The target is a transmembrane protein from Aureimonas leprariae.

Target sequence: MVRRIGTAFGAASVVVGGLWAVYEYRSSEEGERTKYTLQMIEDWETKGYRVAYGELREAYASFLASLSETDRSTAASIIQGRANLLANFARRMGEDPKKRDQIREVVYFFNRLGLCEGSGVCSHETTAVFFDDTVRTFVEVFQPYIDTHFASLPGSRTTVSDLSRRLDADR

Starting minibinder sequence: MSEEEKAAKKKRLAKIDAKERKIAAKYFADPRERRRRSGGKLSKEDRKELYKEFKKVNEEMEKLNEEEKEIEAED

All structures and binding effects described here are computational predictions, not experimental measurements.

The first variant combines R37K and N65H in the starting design, our initial template. Binder R37, in helix 1, grazes target E29, while N65, in helix 2, rests against target Y108. The calculation disfavors the pair. The binder can no longer be placed reliably, and neither mutation can be blamed individually.

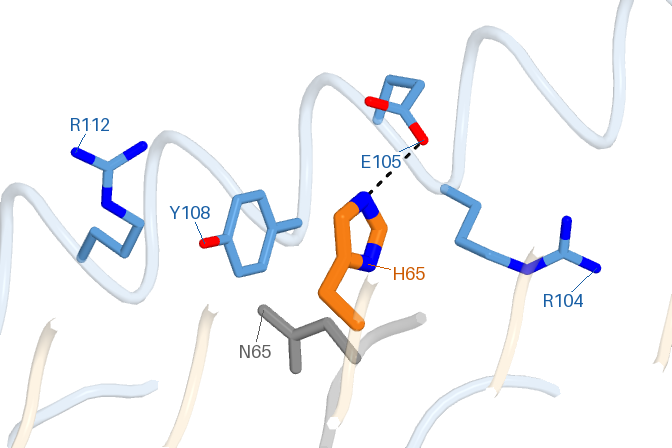
N65H beside target E105 and Y108, with the old side chain gray, the new one orange and target residues blue. These views use one predicted model apiece and draw its polar contacts as dashes; the text goes by what most predictions agree on, which may be fewer bonds.

P31Y replaces a helix 1 proline that makes no consistent target contact. This variant is favored and becomes the template. The pose shifts, Y31 lies against target S119, binder Y27 gains a hydrogen bond to that serine, and binder F54 reaches target R112. The ring probably adds useful contact surface, although removing proline may also help reposition the helix.

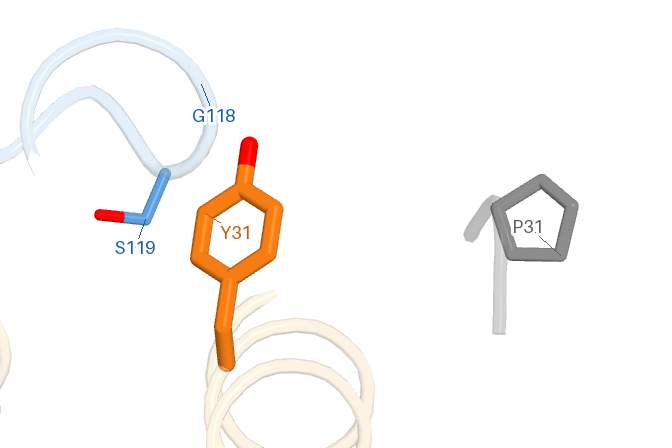
P31Y near target G118 and S119, with the old binder laid onto the new pose.

K41I changes a binder loop residue that brushes target Y25 and E29. The calculation disfavors it. I41 finds no lasting partner, and binder E68 loses contact with target Y108. A branched hydrophobic side chain may be ill suited to a loop position that offers it little burial.

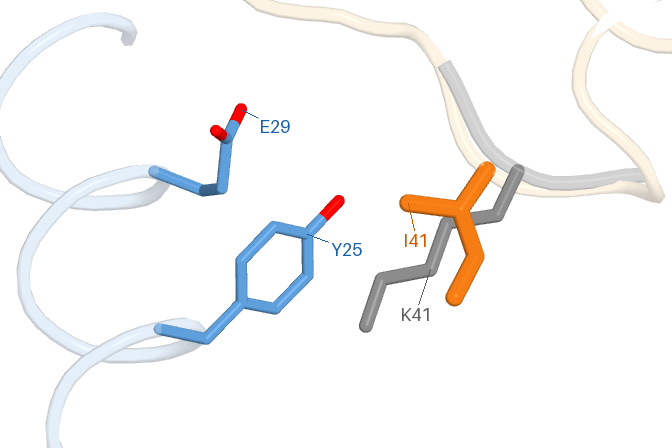
K41I with target Y25 and E29.

F54V alters a helix 2 phenylalanine nestled against target M40, R112, L115 and C116. It is strongly disfavored, and the predicted binding mode becomes uncertain. Valine is also hydrophobic, but is probably too short to fill the space the ring occupies.

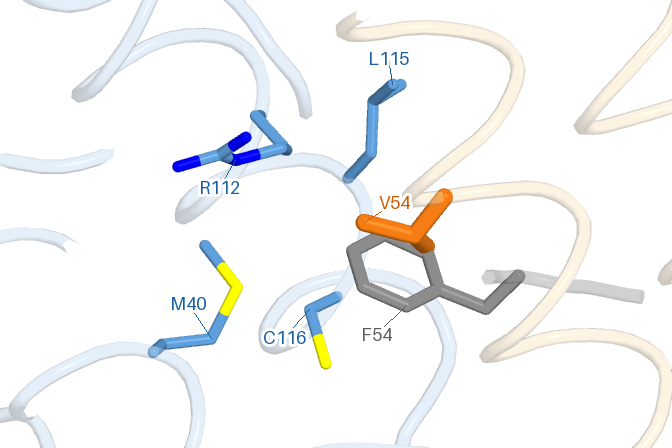
F54V among target M40, R112, L115 and C116.

R47F replaces a helix 2 arginine that forms a salt bridge with target E29 but also sits near the like-charged target R33. The variant is disfavored, with no dependable placement on the target. The pairing with E29, which phenylalanine cannot supply, seems to outweigh any repulsion from R33.

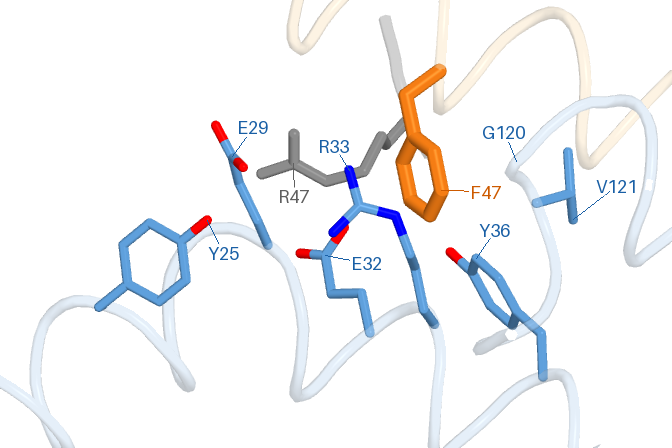
R47F with target E29, E32, R33 and Y36.

Next, R21S is paired with N65H. In helix 1, R21 skims target P154 and G155; N65 touches target Y108 and, in this template, hydrogen-bonds to target R112. The calculation strongly favors the combination, and both mutations enter the template. Binder S21 and A18 now meet target L153, while H65 lies against Y108 and target E105, hydrogen-bonding to the latter. Binder E68 gains a salt bridge to target R104, although binder E62 loses its bridge to R112.

A smaller residue at 21 may let helix 1 approach the target loop, and histidine offers both a flat ring and polar atoms. Neither mutation is tested alone, so the credit stays shared. N65H also appears in the disfavored first variant, a reminder that a paired result says little about either member.

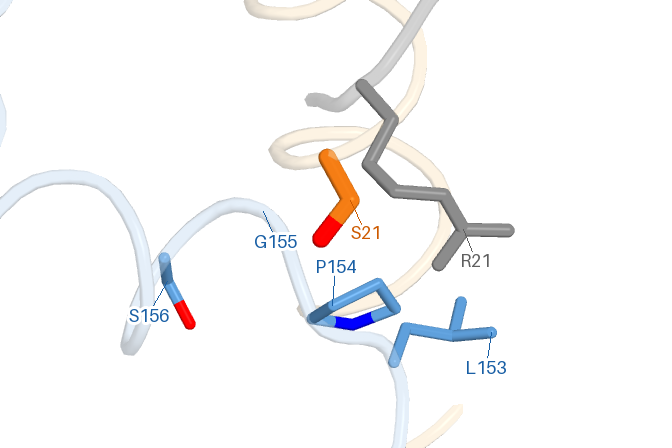
R21S beside target L153, P154, G155 and S156.

D17A and I71V come together. Helix 1 residue D17 lightly touches target F150 and A151, and helix 2 residue I71 has no regular target partner. The calculation is indifferent, so the template stays. A17 grazes target L153, binder A18 loses that contact, and V71 remains unengaged. Neither original side chain appears essential here.

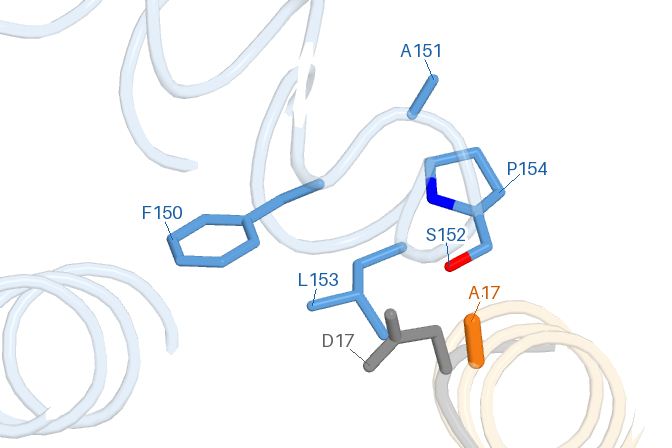
D17A near target F150, A151 and L153.

N58D puts a negative charge on a helix 2 residue that hydrogen-bonds to target R112. This mutation is favored and carried forward. The hydrogen bond becomes a salt bridge, and binder L50 gains contacts with target S119 and V121, while binder A18 and M61 lose theirs with target L153 and L115, respectively. Aspartate keeps nearly the same shape, so charge complementarity is the likely benefit.

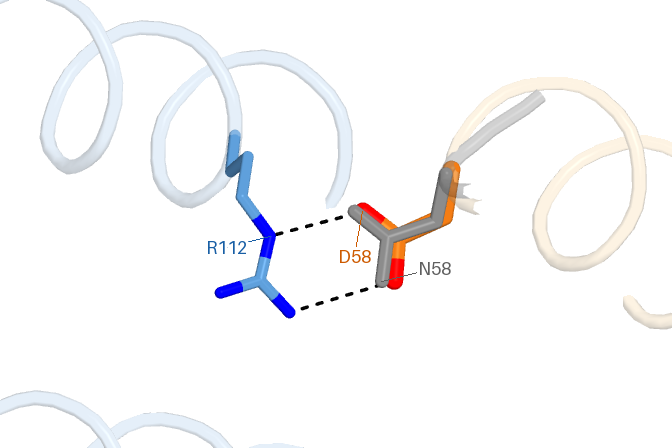
N58D with target R112.

Y27F removes the hydroxyl from a helix 1 tyrosine that touches target L115 and S119 and hydrogen-bonds to the serine. The variant is neither favored nor disfavored, and Y27 stays. F27 keeps only the S119 contact, while binder F28 picks up target S119 and T158. The hydrogen bond seems dispensable, perhaps because the neighboring ring compensates.

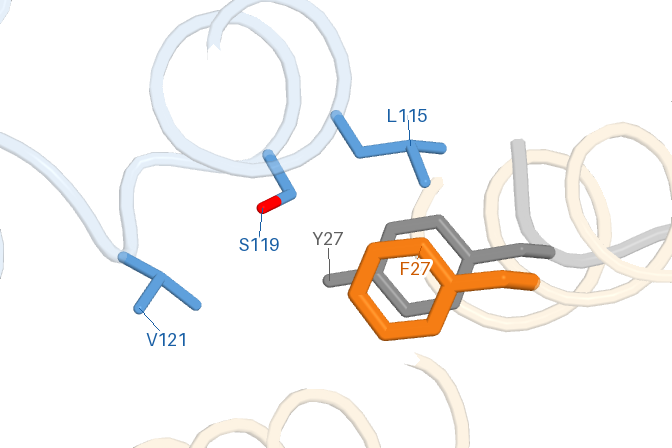
Y27F with target L115, S119 and V121.

A24N enlarges a helix 1 residue that only just reaches target L115. The calculation strongly disfavors it. N24 contacts L115 more fully, while binder L50 loses target S119 and binder E68 stops lying against target R104. An amide without a hydrogen-bond partner could be costly beside leucine, but the contacts do not explain so large a penalty.

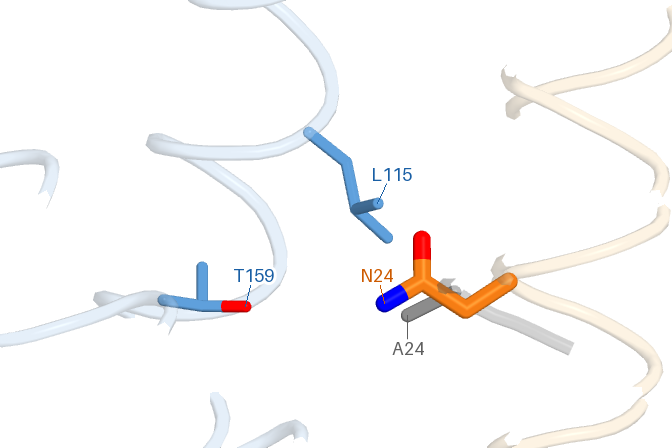
A24N with target L115 and T159.

E68P replaces a helix 2 glutamate that lies along target R104 and forms a salt bridge with it. This variant is disfavored. P68 still touches R104 but cannot pair with its charge, and binder E72 loses its own bridge to that arginine. Lost charge pairing and proline's tendency to distort helices probably both contribute.

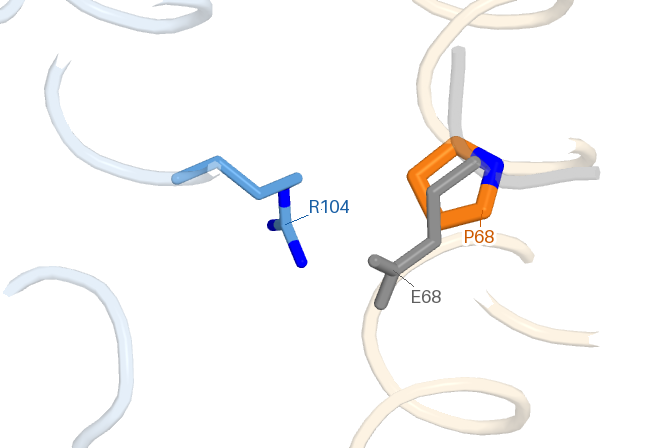
E68P with target R104.

E72H changes another salt-bridge partner of target R104, one turn further along helix 2. The result is neutral, and the template keeps E72. H72 touches and hydrogen-bonds to R104, which may offset the lost charge, although binder D17 also loses a bridge to R104 and binder L50 leaves target S119 and V121.

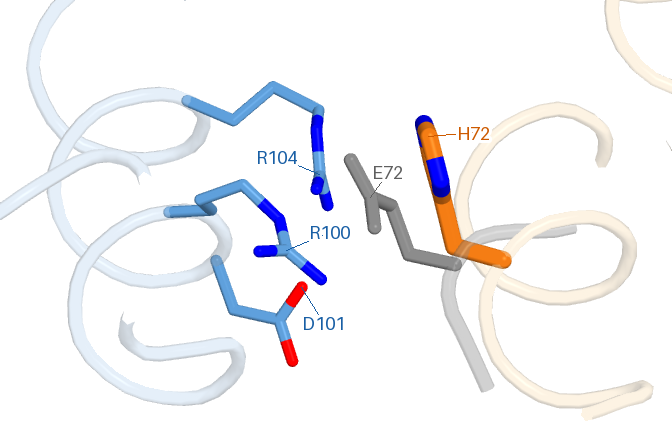
E72H near target R100, D101 and R104.

A25L lengthens a helix 1 side chain with no persistent target contact. The calculation shows no preference, so alanine remains. L25 reaches target G155, but touching a glycine probably buries too little surface to matter.

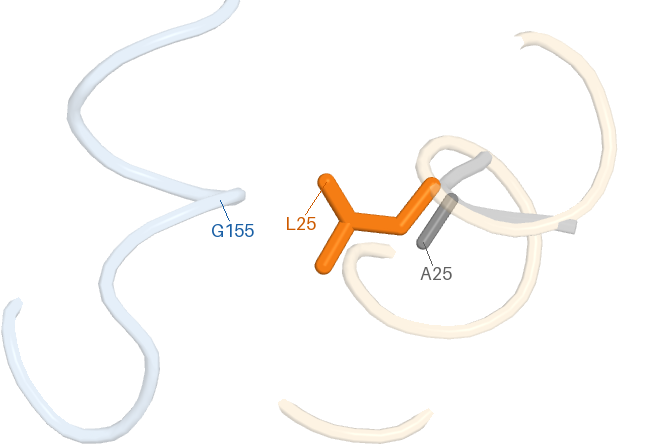
A25L with target G155.

A24E returns to the alanine that grazes target L115. The variant comes out level with the template and is not adopted. E24 rests against L115 and hydrogen-bonds to target T159. Size and polarity alone therefore cannot explain the asparagine result; the longer glutamate may be tolerated because its polar end reaches a partner.

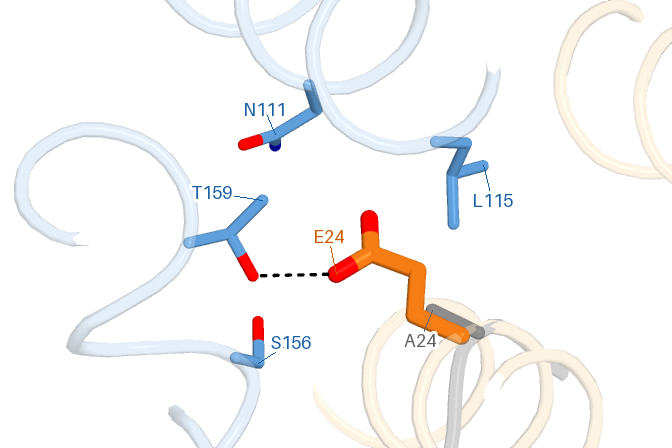
A24E with target L115 and T159.

F28Y adds a hydroxyl to a helix 1 ring that contacts target L115 and G118. It is neither favored nor disfavored, leaving the template unchanged. Y28 keeps G118 but loses L115, and its hydroxyl gains no target hydrogen bond, so it apparently adds little.

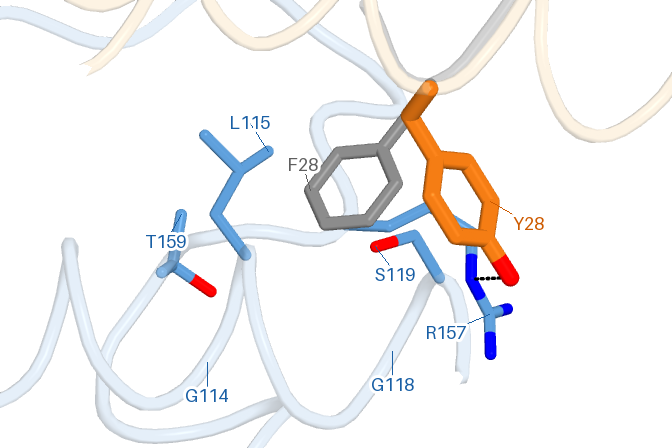
F28Y near target L115, G118 and S119.

F28M swaps that same ring, against target L115 and G118, for a flexible side chain. The calculation treats the two as equivalent, and F28 stays. M28 preserves both contacts, while binder A24 and M61 also settle against L115. This position seems to accept bulky, largely nonpolar residues whether aromatic or not.

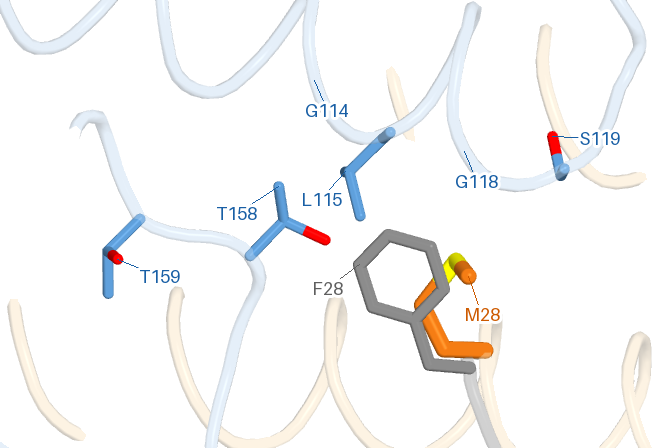
F28M near target L115, G118 and T159.

K41N revisits the loop lysine, which now has no consistent target contact. The effect is neutral and the mutation is not kept. N41 likewise finds no partner. Together with the isoleucine result on an earlier template, this suggests that polarity matters more here than positive charge.

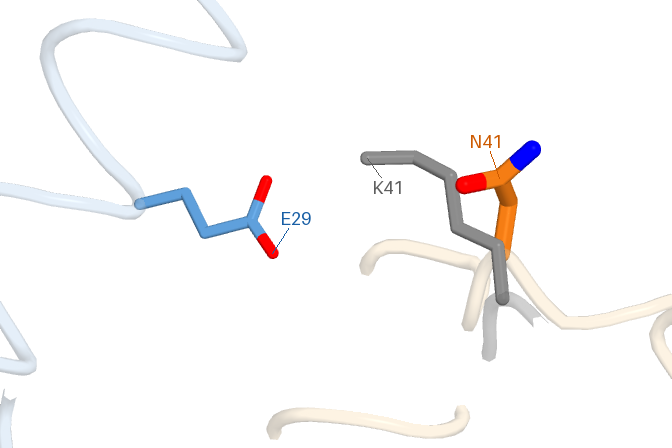
K41N with target E29.

The best design carries R21S, P31Y, N58D and N65H. The calculation strongly favors it over the starting design and models its interface with confidence.

Final sequence: MSEEEKAAKKKRLAKIDAKESKIAAKYFADYRERRRRSGGKLSKEDRKELYKEFKKVDEEMEKLHEEEKEIEAED

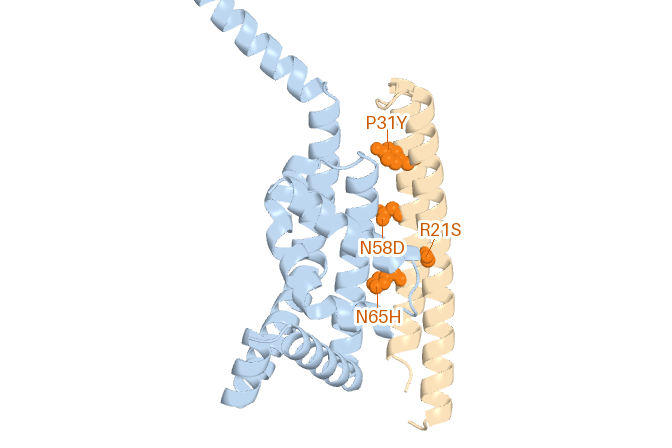
The final complex, with the target pale blue, the binder pale orange and side chains that differ from the start as orange spheres.

Against this target, the predictions favor nonpolar coverage of the patch around target L115, C116 and V121, flanked by complementary charges. Binder F54 appears central, with L50 and Y51 alongside. From helix 1, Y27 and Y31 cover target S119 and F28 meets L115. Tyrosine is preferred to proline at 31, while 27 also accepts phenylalanine and 28 accepts tyrosine or methionine.

Around that patch, the predictions favor arginine at binder position 47 facing target E29 and E32, aspartate at 58 facing target R112, and glutamate over proline at 68 facing target R104. Position 72 can meet R104 with either glutamate or histidine. Serine at 21 and histidine at 65, the latter against target E105 and Y108, are supported as a pair.

The predictions argue against shrinking F54 to valine, trading R47 for phenylalanine, and introducing asparagine at 24, isoleucine at 41 or proline at 68. Simply adding a contact, as L25 and E24 do, need not improve predicted binding.